Side-chain swaps in a minibinder against ribosomal protein L29

The target was 50S ribosomal protein L29 from Bacilli: MGLFSKKTVRELTEAEEKQIKDEMRKQILTKSENDILMIKQIRDLTNMNVGDAKDLFNRFRSELYGG

The starting design was an 85-residue minibinder: MSRRLKMAINAVEFVIDILEEEGLEKEARKMERVLSIVRAKGVGKKREAKRIIRSVIRNLKKNPDLDDIVELLEMTESLVEKVLH

Predicted structure:
């Protein structure tokens, strides 16, 4: 990918969201939570700022625990 | 390498990338020193790593636009403290 196109922000696709939640669910079940890794993956996929990626991660975590 | 050590290394690497993207080169260089300490499991270096991370946090708190990065650094500090002695 080119020098400056990395700054285009987009949303996760439904498939990407499922993949992220599936990995988070696996981490919770195996007691191997890696919050920073999941935040990084969200950011790598979307180019959103780290704060927005953290907020989205927290929403996913809340959904997985709240059910 | 232990899972906790891998997590700490990856967290510090991520923070460095973010700092470089924001043009915070001095802060990125400070965190590269933290990375070196963590990779080496630096005995007796926990205090130095913590001091460096807190110095970076203090500098970034001067600019409220960087609070998200400060939060990332605080999460990273916690991981680093768990792997150093």
């Amino acid at each position: 990918m080119g020098l400056f196109s990395k700054k285009t922000v987009r949303e996760l696709t439904e498939a990407e969201e499922k993949q992220i939640k599936d990995e988070m669910r696996k981490q919770i079940l195996t007691k191997s939570e890696n919050d920073i890794l999941m935040i990084k993956q969200i950011r790598d996929l979307t180019n959103m700022n780290v704060g927005d990626a953290k907020d989205l991660f927290n929403r996913f975590r809340s959904e997985l625990y709240g059910g | 390498m232990s899972r906790r050590l891998k997590m700490a290394i990856n967290a510090v690497e991520f923070v460095i990338d973010i700092l470089e993207e924001e043009g915070l080169e001095k802060e990125a260089r400070k965190m590269e020193r933290v990375l070196s300490i963590v990779r080496a499991k630096g005995v007796g270096k926990k205090r130095e790593a913590k001091r460096i991370i807190r110095s970076v946090i203090r500098n970034l708190k001067k600019n409220p636009d960087l609070d998200d990065i400060v939060e990332l650094l605080e999460m990273t500090e916690s991981l680093v403290e768990k792997v150093l002695h």

All structures and effects on binding were computed, and none was measured by experiment.

In step 1, the binder carrying I69G+E71N showed a predicted loss of affinity relative to its parent, the starting design. On binder helix 4, E71 had formed a salt bridge with target K54, whereas neutral N71 only rested against it. Binder I69 had merely grazed target V50, as G69 did target L3. The missing charge may have been responsible, although glycine could also have loosened the helix.

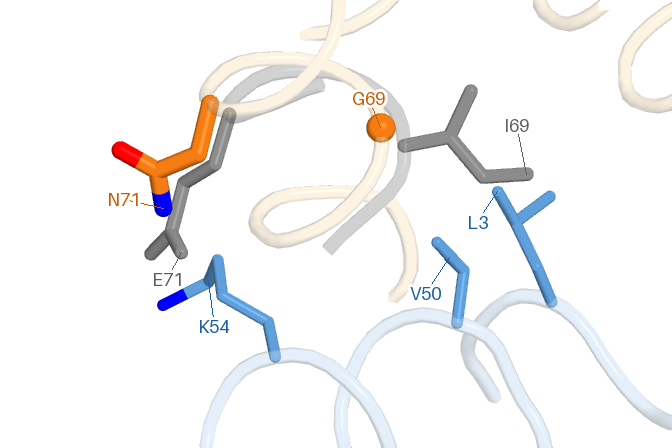
I69G+E71N near target L3, V50 and K54, with old side chains gray, new ones orange and target residues blue. Each close-up shows one of several predicted models, with close polar atoms joined by dashes; the text goes by what most predictions agree on, which may be fewer bonds.

In step 2, the I18G+E21Q+L72F variant's predicted affinity sank far below the parent's. On binder helix 1, I18 had lain against target R43 while E21 paired with its charge, and on helix 4, L72 had met target V50. The variant could not be placed reliably, but weakening both partners of R43 was a plausible cause.

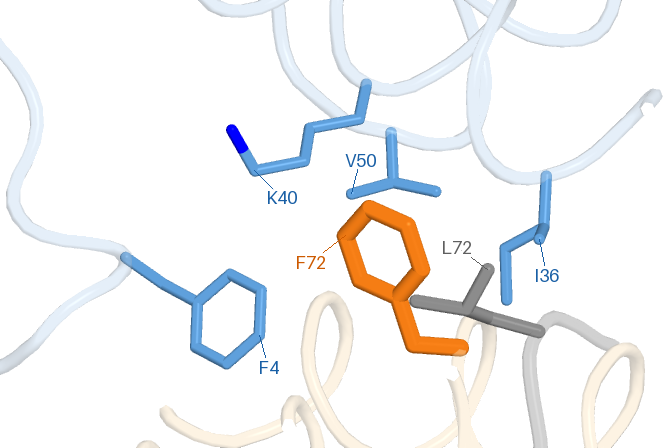
L72F with target F4, I36, K40 and V50.

In step 3, M7E+I18T was predicted to impair binding severely. Binder M7, on helix 1, had leaned on target N34, but E7 hardly touched it, and the smaller, polar T18 scarcely reached target R43. Binder F14 also lost target V50, suggesting a looser fit along the helix.

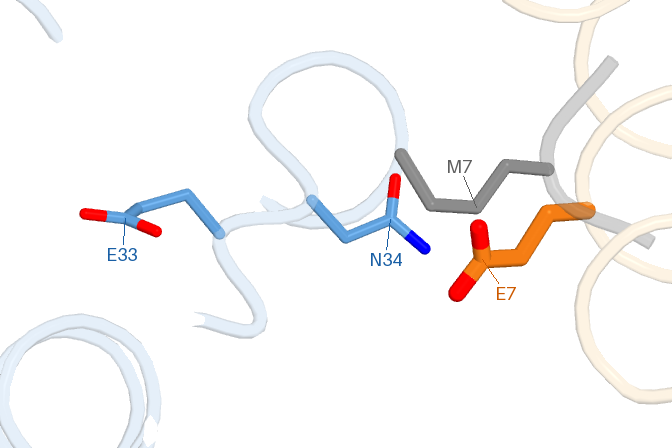
M7E with target E33 and N34.

In step 4, the I18Q+L72D variant bound far less strongly than the parent in the model. Its position on the target was uncertain. Both swaps replaced hydrophobic contact residues, and a carboxylate facing target V50 would probably be costly to bury.

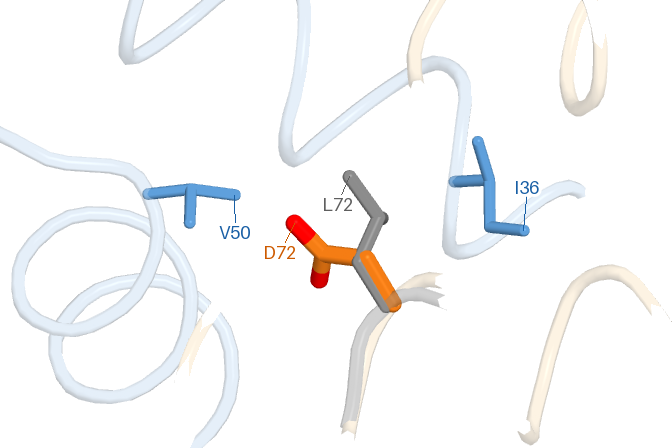
L72D laid onto the parent's pose, with target I36 and V50.

Edited by M7H+E21P+D68Y in step 5, the binder was expected to bind much less strongly. No dependable binding geometry emerged. Proline removed the charge that had paired with target R43 and may have distorted helix 1, while tyrosine added bulk where binder D68, on helix 4, had sat against target G51.

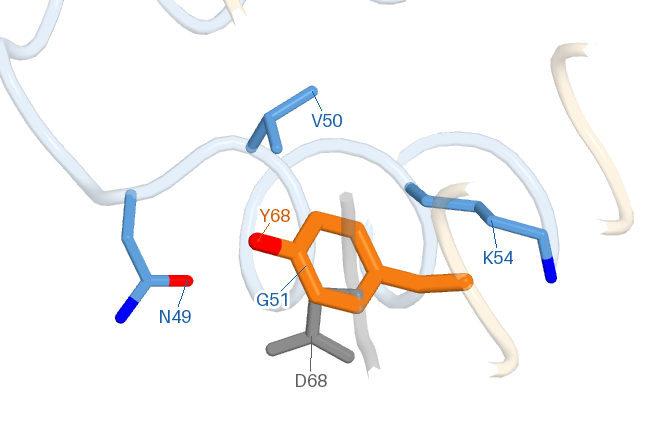
D68Y with target N49, V50, G51 and K54.

Given M7N+L72F in step 6, the model expected greatly diminished binding. The original side chains had contacted target N34 and V50, respectively. The new contacts could not be established, leaving it unclear whether the shorter amide, the larger ring or both mattered.

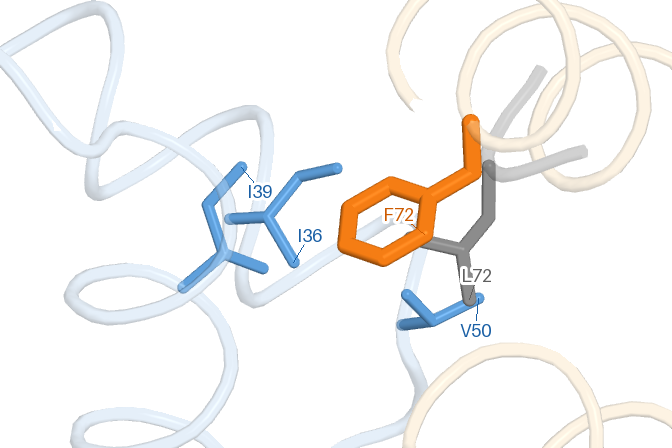
L72F with target I36, I39 and V50.

In step 7, the binder carrying E71K+L79M showed lower computed affinity than the parent. On binder helix 4, M79 settled against target I36, which L79 had only brushed. However, K71 gave up the salt bridge and nearly all contact with target K54, and this charge reversal apparently outweighed the added packing.

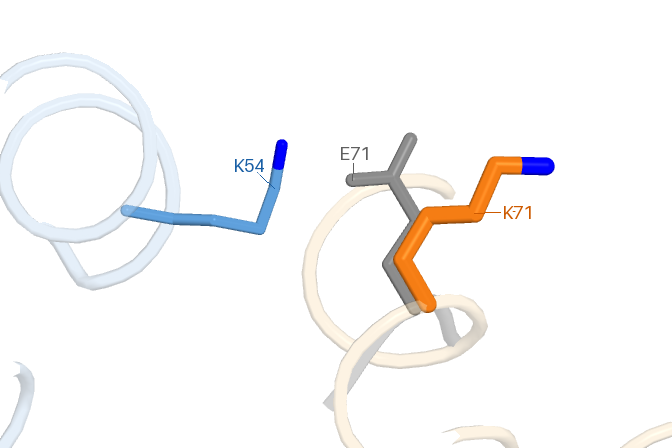
E71K with target K54.

In step 8, the A11P+M75E variant's modelled affinity fell far below the parent's. Binder A11 on helix 1 and M75 on helix 4 had both contacted target I36. The variant had no trustworthy placement, but a proline within a helix and a charge beside isoleucine both seemed ill suited to this hydrophobic patch.

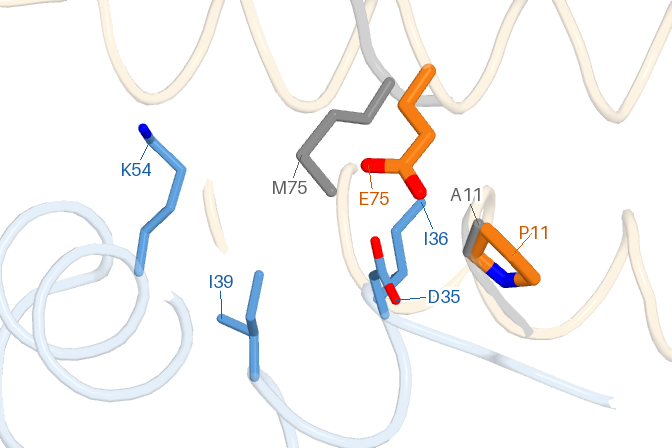
A11P+M75E with target D35, I36, I39 and K54.

In step 9, M7K+I18F sharply impaired predicted binding. A positive charge replaced the methionine beside target N34, and a rigid ring replaced the isoleucine beside target R43. The resulting complex was too uncertain for its contacts to explain the loss.

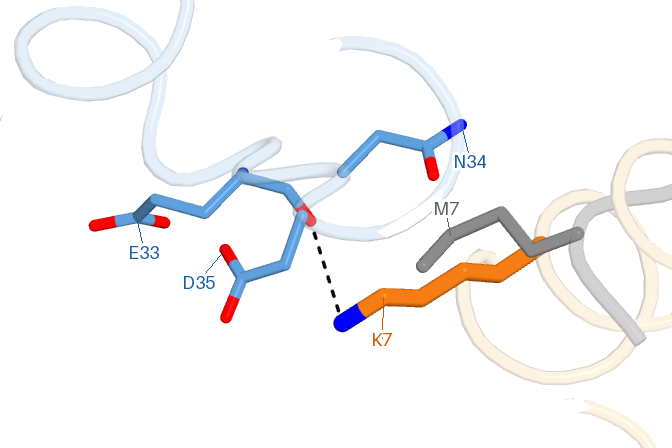
M7K with target E33, N34 and D35.

In step 10, the E21K+E71D variant was computed to bind less strongly than the parent. Binder D71 preserved both the packing and the salt bridge with target K54. Binder K21, however, put a positive charge near target R43 in place of a salt bridge, making it the likelier cause.

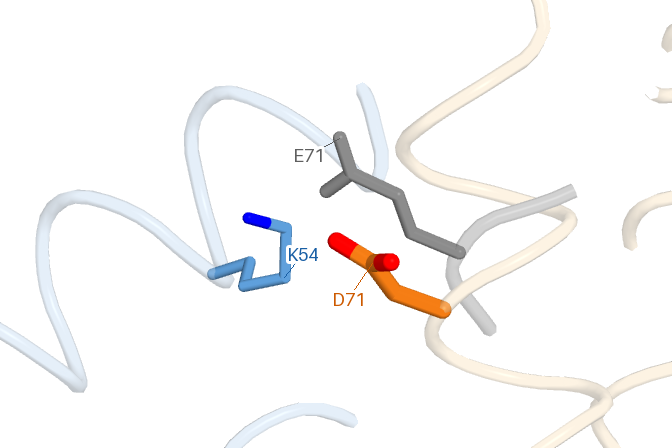
E71D with target K54.

With A11V+L79W in step 11, the binder was expected to hold the target less strongly. Binder V11 stayed against target I36, and W79 traded a glancing contact there for packing on target N34 and a hydrogen bond to target D35. Binder N10 gained target L37, but F14 lost target V50. The larger side chains may have shifted the fit, though the contacts gave no clear explanation.

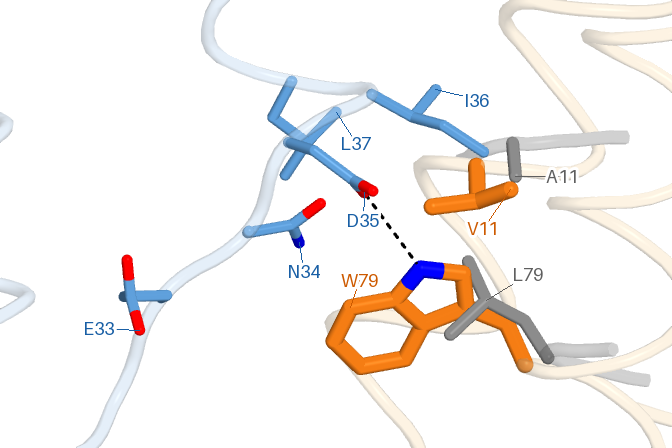
A11V+L79W with target E33, N34, D35, I36 and L37.

Given F14Y+E21M in step 12, the model expected much weaker binding, so the starting design remained the parent. Binder F14, on helix 1, had nestled among target K40, R43 and V50. The variant's placement was unreliable, but the added hydroxyl may have fitted poorly there, and methionine could not retain the salt bridge with target R43.

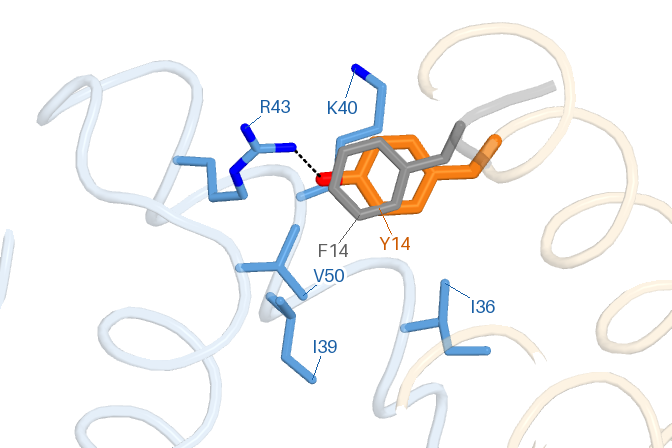
F14Y with target I36, I39, K40, R43 and V50.

In step 13, the binder carrying M7D+N10I+R39K showed a predicted gain in affinity and became the parent. Binder D7 hydrogen-bonded to target N34, where methionine had only packed, and also met target L37. On binder helix 1, N10 had lacked a steady partner, whereas I10 lay against target L37 and K40. Binder position 39, on helix 2, made no lasting target contact before or after. Binder L72 gained target I39, while F14 lost target V50. A short hydrogen-bond acceptor and added hydrophobic surface plausibly helped, but no swap was tested alone.

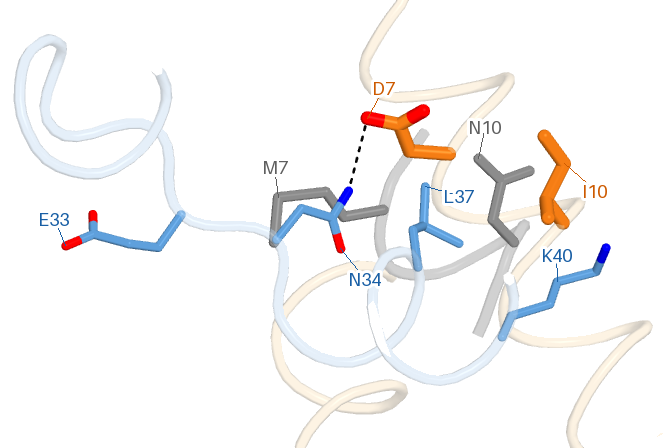
M7D+N10I with target E33, N34, L37 and K40.

In step 14, the D7S+F14I+L72I variant's computed affinity dropped far below the new parent's. Binder S7 lost the hydrogen bond to target N34 and the contact with target L37. Binder I14 kept target I36 and K40 and gained L37, but no longer reached R43, while binder I72 kept target I36 and V50 but lost I39. The unchanged binder I10 also lost both its partners, suggesting that the reshaped side chains disturbed packing beyond their own sites.

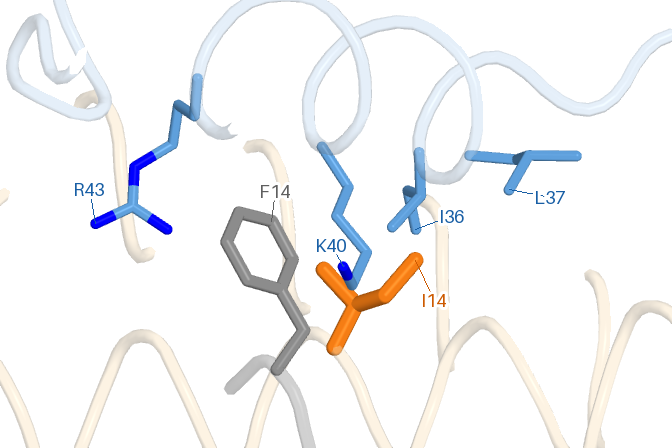
F14I with target I36, L37, K40 and R43.

In step 15, E21Q+L72F+L79N was predicted to impair binding. Binder Q21 replaced the salt bridge to target R43 with a hydrogen bond, although binder D17 formed a new bridge to that arginine. Binder F72 retained target I36, I39 and V50, and position 79 stayed peripheral. Elsewhere, binder F14 moved from target I36 to I39 and V50, D7 lost target L37, and I10 lost target K40. The larger ring at 72 may have displaced helix 1, but its effect could not be separated from those of the other swaps.

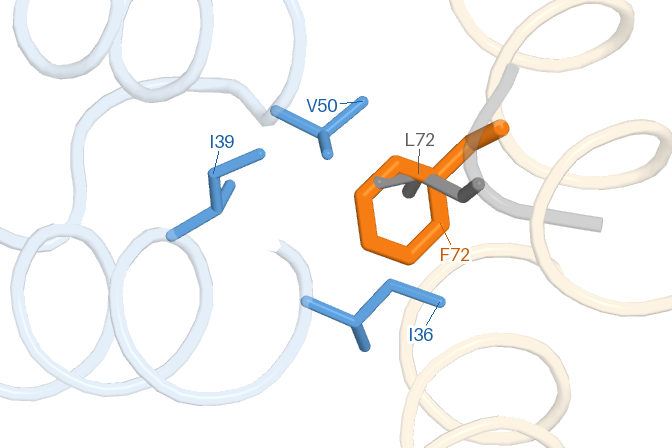
L72F with target I36, I39 and V50.

In step 16, the I10V+I18M+E71D variant bound about as strongly as the parent in the model and was not carried forward. Binder V10 still met target L37 and K40, and M18 kept target R43 while losing V50. Binder D71 packed less against target K54 but preserved the salt bridge. These positions seemed to tolerate modest changes in shape when hydrophobic character or charge was conserved.

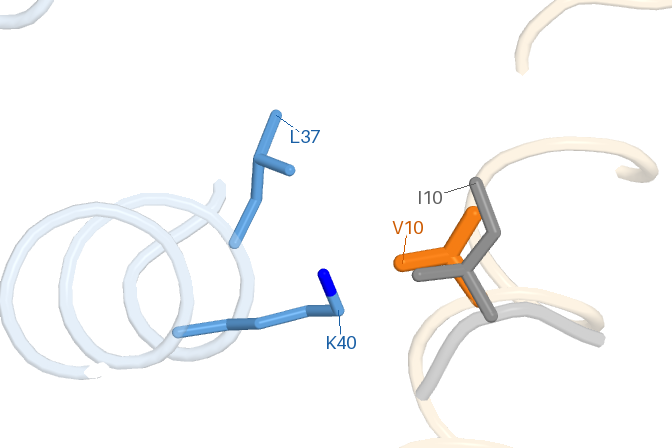
I10V with target L37 and K40.

Edited by I18L+T76A in step 17, the binder was expected to bind more strongly than the parent, and both swaps were kept. Binder L18 lay against target R43 and V50, as I18 had, and A76 on helix 4 only skimmed target I36, like the threonine before it. The contacts therefore did not explain the gain. Both swaps replaced beta-branched residues with ones that favor helices, which may have steadied the binder.

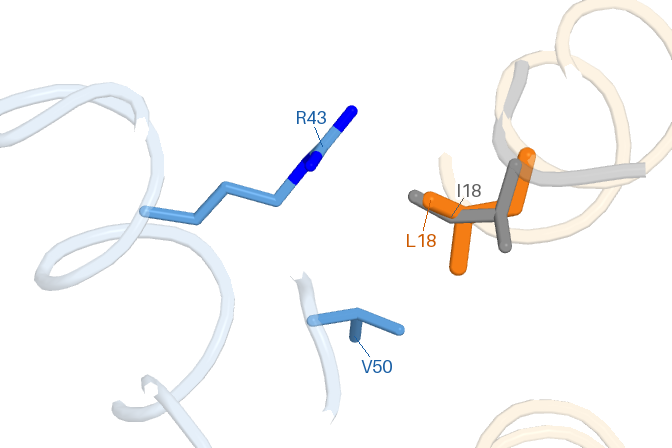
I18L with target R43 and V50.

The best design overall carried M7D+N10I+I18L+R39K+T76A: MSRRLKDAIIAVEFVIDLLEEEGLEKEARKMERVLSIVKAKGVGKKREAKRIIRSVIRNLKKNPDLDDIVELLEMAESLVEKVLH

Its predicted binding was far better than that of the starting design, and its interface was modelled with confidence.

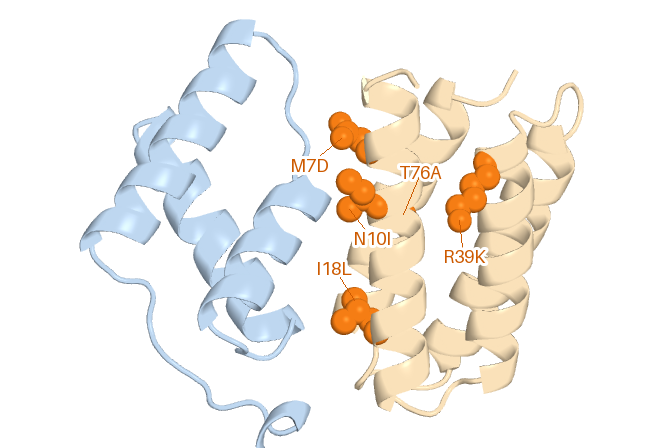
The final complex, with the target pale blue, the binder pale orange and the side chains that differ from the start as orange spheres.

Taken together, the predictions favored a hydrophobic face on binder helices 1 and 4, bordered by acidic side chains. At its center, small A11, aromatic F14 and nonpolar L72 and M75 surrounded target I36. Binder F14 also reached target K40 and R43, L72 reached target I39 and V50, and M75 reached target D35 and I39. Isoleucine or valine at binder position 10 suited target L37 and K40, and a medium-sized nonpolar residue at 18, leucine in the best design, suited target R43 and V50. Around the edge, the models favored binder D7 for its hydrogen bond to target N34, E21 for its salt bridge to target R43, and acids at 68 and 71 for target K54, with either glutamate or aspartate serving at 71.

The predictions disfavored variants that put lysine opposite target R43 or K54, acids at binder positions 72 or 75, or proline or glycine in the contacting helices. Variants with polar or aromatic residues at 18, phenylalanine at 72 or a replacement for F14 also fared worse. Because every step combined swaps, these preferences for individual positions remained inferences.